# Side-chain edits in a minibinder against phosphoesterase HXTX

The starting design is a 75-residue minibinder that sets one strand and several helices against phosphoesterase HXTX from Halobacteriales.

Target sequence: MVAKRLATDDHPASVVEARAREVLADQPAVAVRITGVDWFAEPTSGTAPVVYLAVESPGLHDLHRTLCDAFHTVPRLEGEEYTPHVTVARGGDRASGRRLLDRDIEPIEWVVDELAFYDAARVVESGRVSLG

Starting binder: ETHKEYFKKNLPGYAFIIVKIPEKVLDELIKLYKESGFTDEDIKKIAESKAKTEKELKKKLEKQFIIMDIIDQNQ

Backbone model:
Amino acid sequence: MVAKRLATDDHPASVVEARAREVLADQPAVAVRITGVDWFAEPTSGTAPVVYLAVESPGLHDLHRTLCDAFHTVPRLEGEEYTPHVTVARGGDRASGRRLLDRDIEPIEWVVDELAFYDAARVVESGRVSLG
Amino acid sequence: ETHKEYFKKNLPGYAFIIVKIPEKVLDELIKLYKESGFTDEDIKKIAESKAKTEKELKKKLEKQFIIMDIIDQNQ
């Protein structure tokens, strides 16, 4: 689940990560709840549909906003438009997507007390930061 | 196009802050696939893995779900 995108155009990922650790130093652990299955029927990429687990977390939205205050906010994806989600599947036909949408899931809750940094250029986890 | 090729083409110059999903969410994802008719072989293909144990397969799947979340947000 993505909490924030960080641009590294002007700074290497290690510098951006160090800055993010400072921003997150006093961030409390956050409660997260999975509430159901939904989809992005018309994602901007044209790879439709994107079926996902819907997330409710006021604390995650607050964490995201704190990061938006310190880093560039991507239009249409971040800030007020931020939609935390866990991707189930992308692409395929609409009938398959609709069968997933009709699934009932038991609500799942947990506390997030650690975040991971992920370096897209190397496609690896590059570090972790504790919350709370 | 592999996920690595997609990253090189579309995401150079980005890092991401990720919330890792707990095992119980990963179990729910696997359950949704199986109830939708996906076989164990189909799930191994999604994981891009030749894993021989369920634990190893889950670890590979977790990485693939993180990658998919990044791709979908970027679109």
């Amino acid at each position: 689940m993505v909490a924030k995108r960080l641009a590294t155009d002007d700074h290497p990922a290690s510098v951006v990560e160090a800055r993010a650790r400072e921003v997150l130093a006093d961030q409390p652990a956050v409660a997260v709840r999975i509430t159901g299955v939904d989809w992005f029927a018309e994602p901007t990429s044209g790879t439709a549909p994107v079926v996902y687990l819907a997330v409710e977390s006021p604390g995650l939205h607050d964490l995201h906003r704190t990061l938006c205050d310190a880093f560039h906010t991507v239009p249409r994806l971040e800030g007020e438009e931020y939609t935390p989600h866990v991707t189930v599947a992308r692409g395929g036909d609409r009938a398959s997507g609709r069968r997933l949408l009709d699934r009932d899931i038991e609500p799942i809750e947990w506390v997030v007390d650690e975040l991971a940094f992920y370096d897209a250029a190397r496609v690896v986890e590059s570090g972790r930061v504790s919350l709370g | 196009e592999t996920h690595k090729e997609y990253f090189k083409k579309n995401l150079p110059g980005y890092a991401f802050i990720i919330v890792k999903i707990p095992e119980k969410v990963l179990d729910e994802l696997i359950k949704l696939y199986k109830e939708s008719g996906f076989t164990d072989e189909d799930i191994k293909k999604i994981a891009e893995s030749k894993a021989k144990t369920e634990k190893e397969l889950k670890k590979k799947l977790e990485k693939q779900f993180i990658i998919m979340d990044i791709i979908d947000q970027n679109q």

The binder's strand, Y14 to V19, makes backbone hydrogen bonds with the target's N-terminal segment on one side and target A116, Y118 and A120 on the other. Binder helix 2 covers a hydrophobic surface including target L53, V88, I108 and W110. Helix 4 reaches target T87 and R90, while helix 1 rests beside target V123.

Nothing here is measured: all structures and effects on binding are model predictions. Each mutant is compared with the working design, initially the starting sequence.

## V19→I

The model estimates that V19→I does not change binding. At the strand's end, valine already contacts target M1, V112 and L115. Isoleucine keeps these and the backbone bond to M1, and also reaches target A3 and L60. The extra carbon seems to fit, though binder I70 loses target Y118. Valine stays.

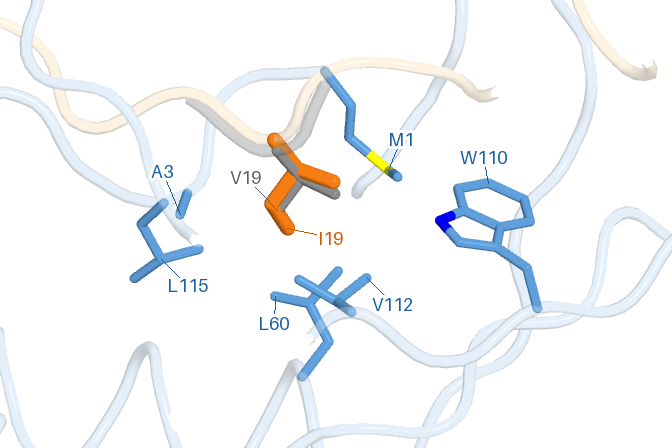
V19→I beside target M1, A3, L60, V112 and L115, with the old side chain gray, the new one orange and target residues blue. The close-ups each come from a single predicted structure, whose polar contacts are dashed; a bond that most other predictions lack is treated as absent in the text.

## P22→S

Binding-wise, the P22→S mutant is predicted to be unchanged. In the loop before helix 2, serine lies against target W110 just as proline does, so the ring appears dispensable. Nearby, binder K20 loses target A116, and binder K24 its hydrogen bond to target E109.

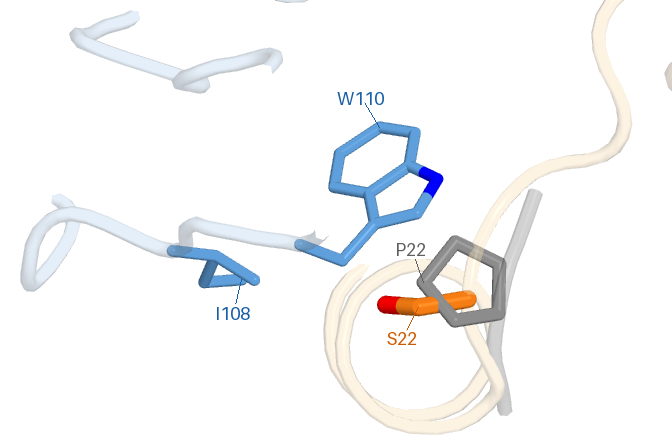
P22→S with target I108 and W110.

## F7→Y

For F7→Y, the prediction is that binding holds. This helix 1 ring remains on target A120 and V123, and the added hydroxyl bonds to the A120 backbone. Binder F16 meanwhile loses its contact with that alanine, which may offset the gain.

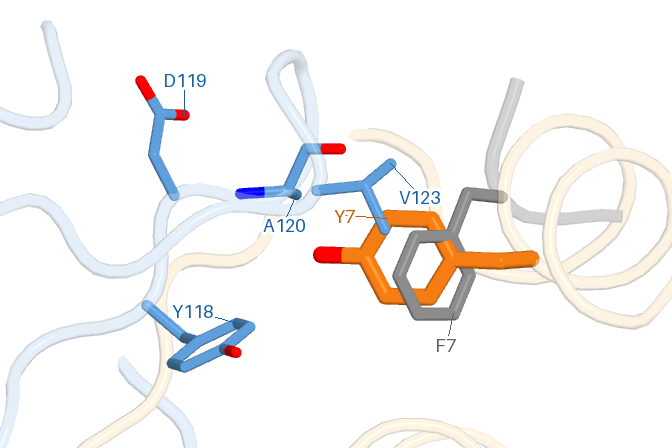
F7→Y with target Y118, A120 and V123.

## K4→F

By the model's estimate, K4→F leaves binding about the same. The helix 1 lysine only grazes target V123, whereas phenylalanine settles against it. A nonpolar partner suits valine, but contacts also shift elsewhere, with binder I70 leaving target Y118. The edit is not kept.

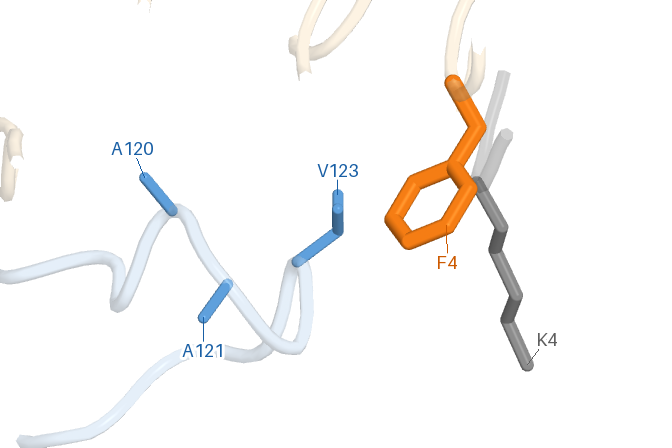
K4→F with target A120, A121 and V123.

## Q75→Y

In predicted binding, the Q75→Y mutant is unchanged. The C-terminal glutamine merely brushes target T44, L77 and R90, while tyrosine lies against target F40, P43 and H85. Those rings are natural partners for an aromatic, though ordering a chain end may cost what the packing earns.

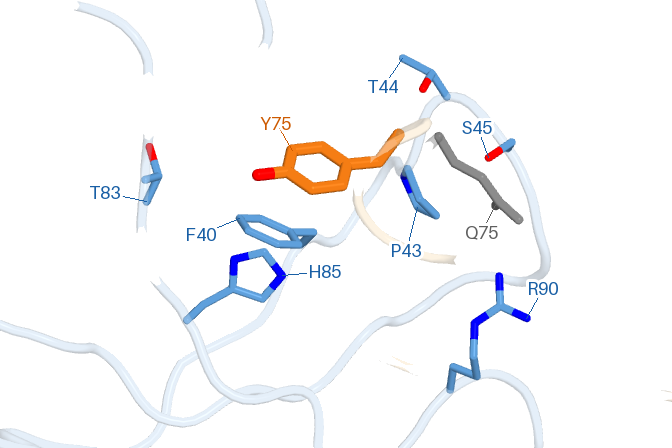
Q75→Y with target F40, P43 and H85.

## I17→L

With I17→L, computed binding holds. This mid-strand residue keeps its backbone bonds to target A3 and K4, although leucine no longer packs against them. Both isomers reach target L6, L67, L115 and F117, suggesting that this hydrophobic pocket accepts either branching pattern.

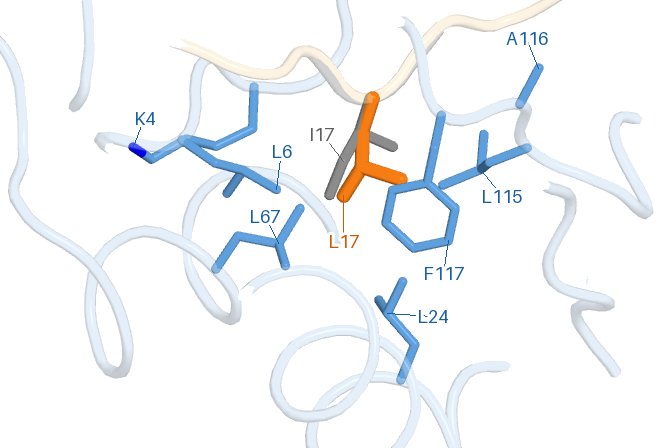
I17→L with target L6, L67, L115 and F117.

## I21→F

The model finds that I21→F makes no real difference to binding. The loop isoleucine contacts target V86, and the larger phenylalanine spans both V86 and W110. There is apparently room for a ring, without a clear reward for supplying one.

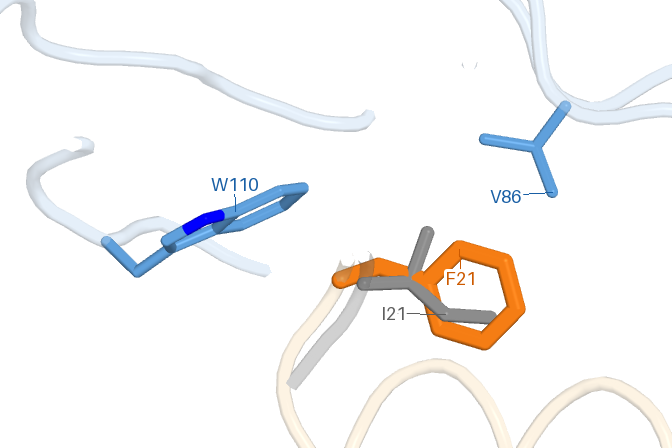
I21→F with target V86 and W110.

## Y14→W

Binding-wise, the Y14→W mutant is modelled as unchanged. At the strand's start, tryptophan retains tyrosine's contacts with target R5 and A7 and adds L6 and V74. The backbone bonds to target T8 and A120 persist and may matter more than ring size. Binder I70 loses target Y118.

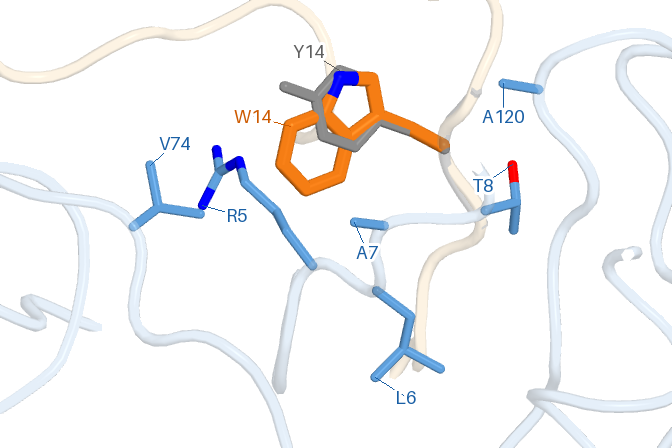
Y14→W with target R5, L6, A7 and V74.

## I18→L

For I18→L, binding is expected to hold. Either side chain sits against target V2 and Y118, and the strand stays paired with target A116, as fits a conservative swap. Elsewhere, binder F7 gains target Y118, while binder K63 and I67 let go of target V123.

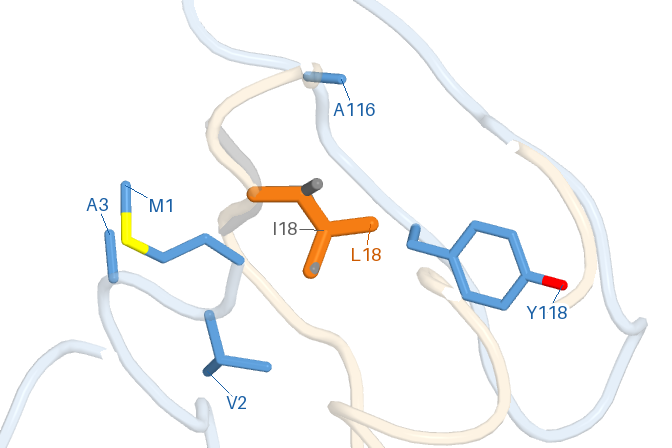
I18→L with target V2, A116 and Y118.

## K24→Q

The model estimates no change in binding from K24→Q. Early in helix 2, glutamine preserves the contact with target I108 but drops lysine's hydrogen bond to the target E109 backbone. Farther along, binder L32 and Y33 pick up target L100, possibly compensating.

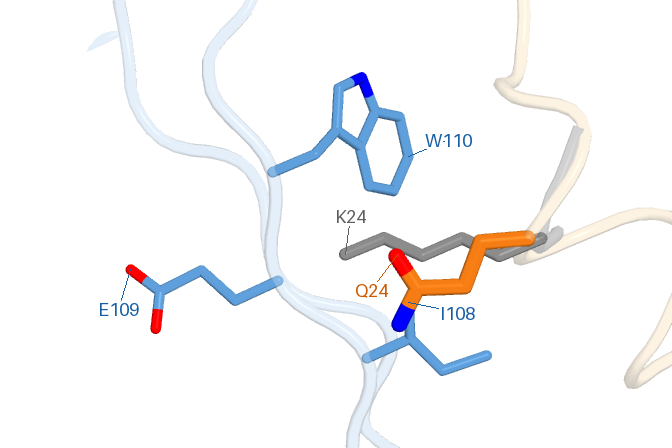
K24→Q with target I108, E109 and W110.

## M68→A

The M68→A mutant is level with the working design in predicted binding. Alanine still touches target T87 from helix 4, so most of methionine's long side chain seems unnecessary here. Surrounding contacts shift both ways: binder D72 loses target V50, and binder F16 gains target V2.

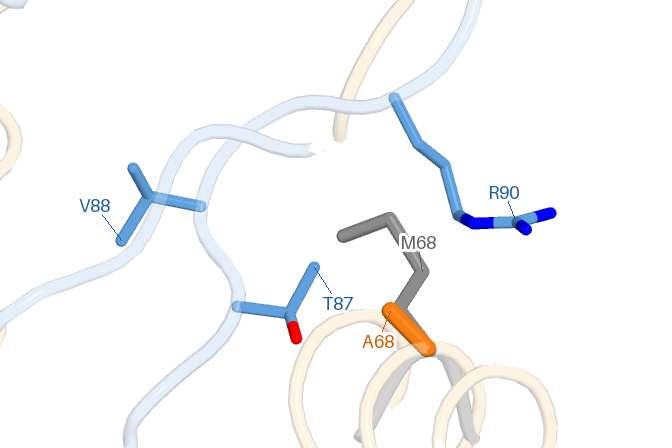
M68→A with target T87, V88 and R90.

## F16→H

With F16→H, modelled binding holds. The smaller, more polar ring stays against target R5 but gives up target A120. The backbone bond to target Y118 survives, and that strand pairing may be this position's main job.

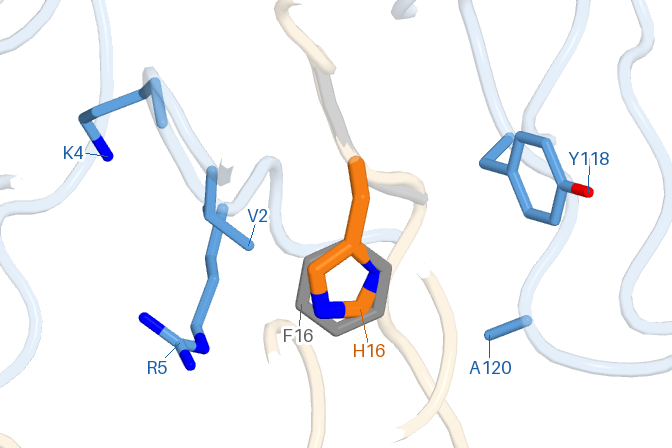
F16→H with target R5, Y118 and A120.

## K20→H

According to the model, K20→H does not alter binding. The loop lysine touches target A116 and forms a salt bridge with target E125, but also sits near the positive target R128. Histidine instead hydrogen-bonds to both charged residues, plausibly shedding an attraction and a repulsion together.

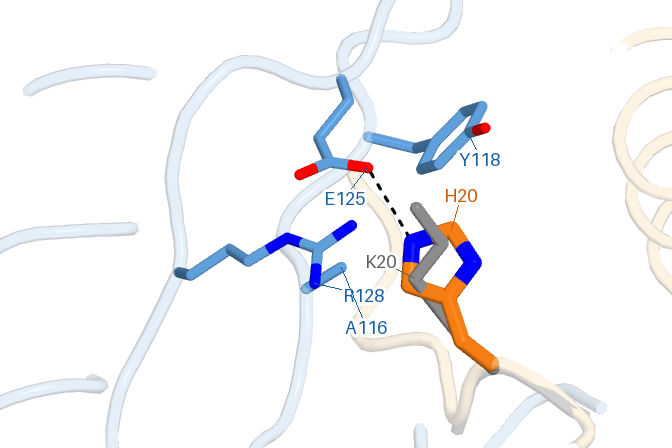
K20→H with target A116, E125 and R128.

## D69→F

In computed binding, the D69→F mutant is unchanged. The helix 4 aspartate hydrogen-bonds to the backbones of target M1 and T87 and to the T87 side chain. Phenylalanine forfeits those bonds and lies against target M1, V86 and T87, so nonpolar burial may make up the difference. Aspartate stays.

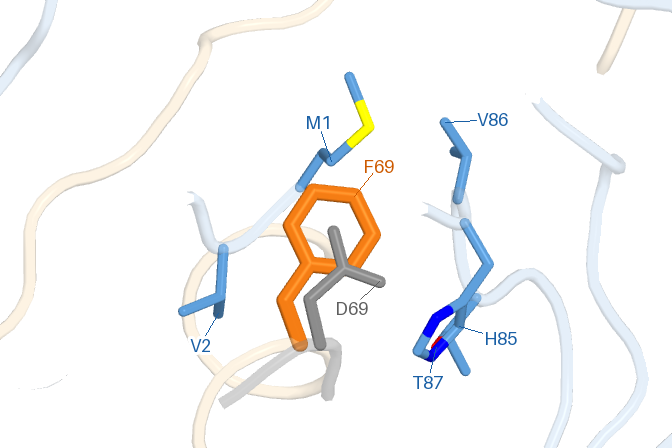
D69→F with target M1, V86 and T87.

## G13→S

For G13→S, predicted binding holds. Just before the strand, serine keeps glycine's backbone bonds to target T8 and adds packing and a hydrogen bond with target D9. Competition from water may limit the value of that bond. The working design is still the starting sequence.

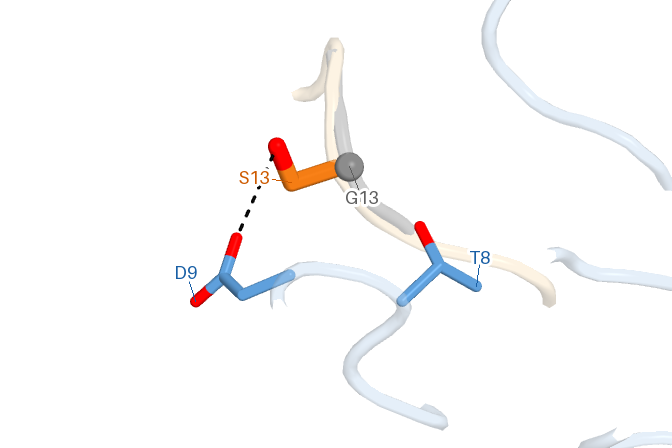
G13→S with target T8 and D9.

## P12→S

The model estimates that P12→S boosts binding. Proline has no lasting contact with the target, whereas serine meets target A121, and binder K8 now reaches target V123. Removing proline's backbone constraint may let the loop between helix 1 and the strand settle closer. S12 joins the working design.

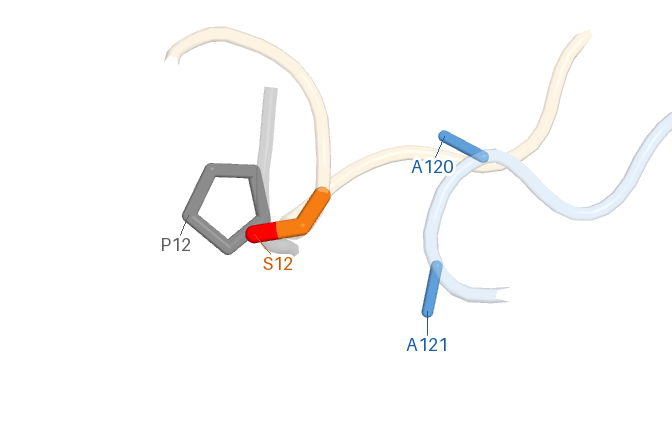
P12→S with target A120 and A121.

## L29→I

Binding-wise, the L29→I mutant is predicted to be improved over the working design carrying S12. In helix 2, leucine contacts target L53, V86 and V88, while isoleucine retains only L53 and V88. Binder K63 also stops packing against target V123. The β-branched shape may fit better, but the contacts do not explain the gain. I29 is carried forward.

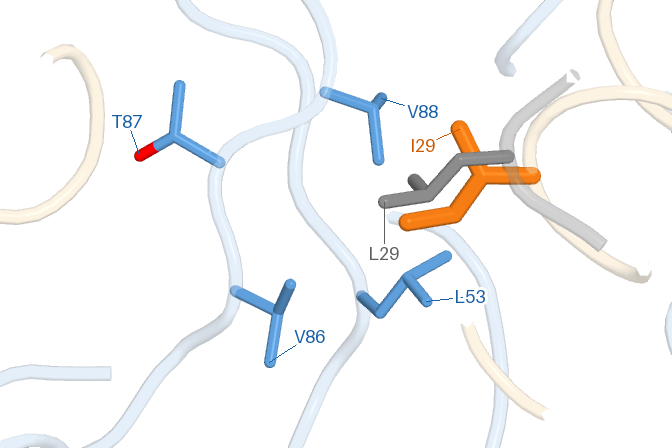
L29→I with target L53, V86 and V88.

## K4→L

With K4→L added to S12 and I29, predicted binding improves. Leucine rests on target V123, which lysine hardly reaches. Binder F7 gains target Y118, and binder I18 shifts its packing from target Y118 to A116, while binder Y14 loses its bond to target T8.

Covering V123 cannot be the whole explanation, since phenylalanine does that without benefit. Leucine's shape or helix preference may help, but the two mutants also have different backgrounds. L4 is kept.

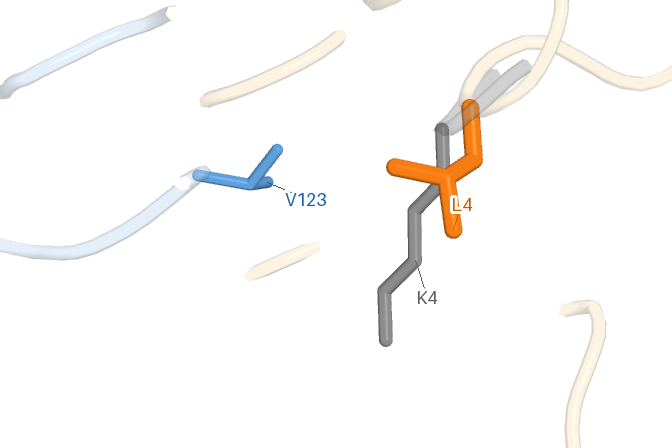
K4→L with target V123.

## D69→Y

The model estimates that D69→Y diminishes binding. Tyrosine still bonds to the target M1 backbone and adds contact with target V2, but loses aspartate's bonds to target T87. Binder L4 and K63 also lose contacts with target V123, and binder I18 with target V2.

Phenylalanine, tolerated in the starting background, also lacks the T87 bonds but packs there instead. Tyrosine may suffer from leaving T87 altogether while disturbing other contacts. The working design keeps D69.

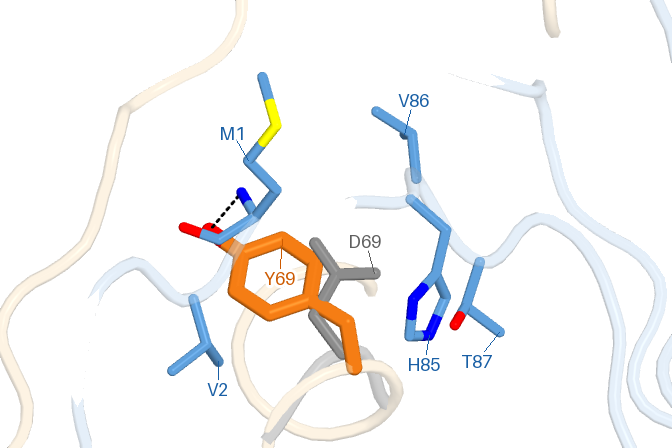
D69→Y with target M1, V2 and T87.

## The resulting design

The best design is P12→S + L29→I + K4→L. It is predicted to bind far better than the start, and its interface is modelled with confidence.

Final binder: ETHLEYFKKNLSGYAFIIVKIPEKVLDEIIKLYKESGFTDEDIKKIAESKAKTEKELKKKLEKQFIIMDIIDQNQ

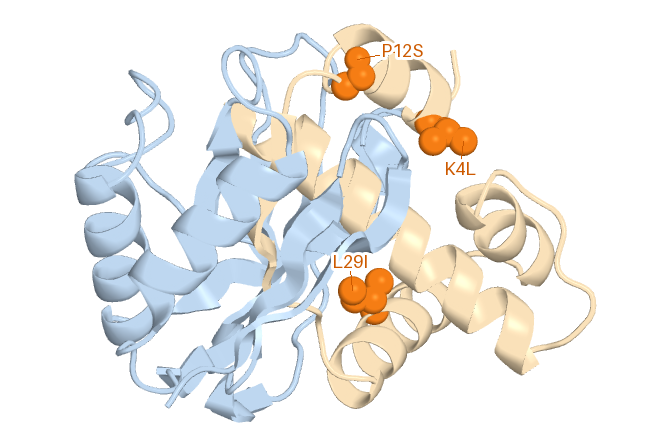
The final complex, with the target pale blue, the binder pale orange and the side chains of binder L4, S12 and I29 as orange spheres.

## What this target wants from a binder

The predictions favor a strand at binder positions 14 to 19 that pairs with the target along both edges. Aliphatic side chains at 17 and 19 fill the hydrophobic space, and rings at 14 and 16 lie against target R5. Similar side chains are tolerated along this strand without gain.

Around it, they favor leucine at binder position 4 beside target V123, serine over proline at 12, and isoleucine at 29 against target L53 and V88. Polar contacts complete the modelled interface: binder D69 and D72 bond to target T87, and binder K20, E35 and D72 form salt bridges with target E125, R103 and R90, respectively.

The predictions argue against tyrosine at binder position 69, and against adding bulk simply to collect contacts: larger aromatics at 14, 21 and 75 touch more of the target yet leave computed binding about the same.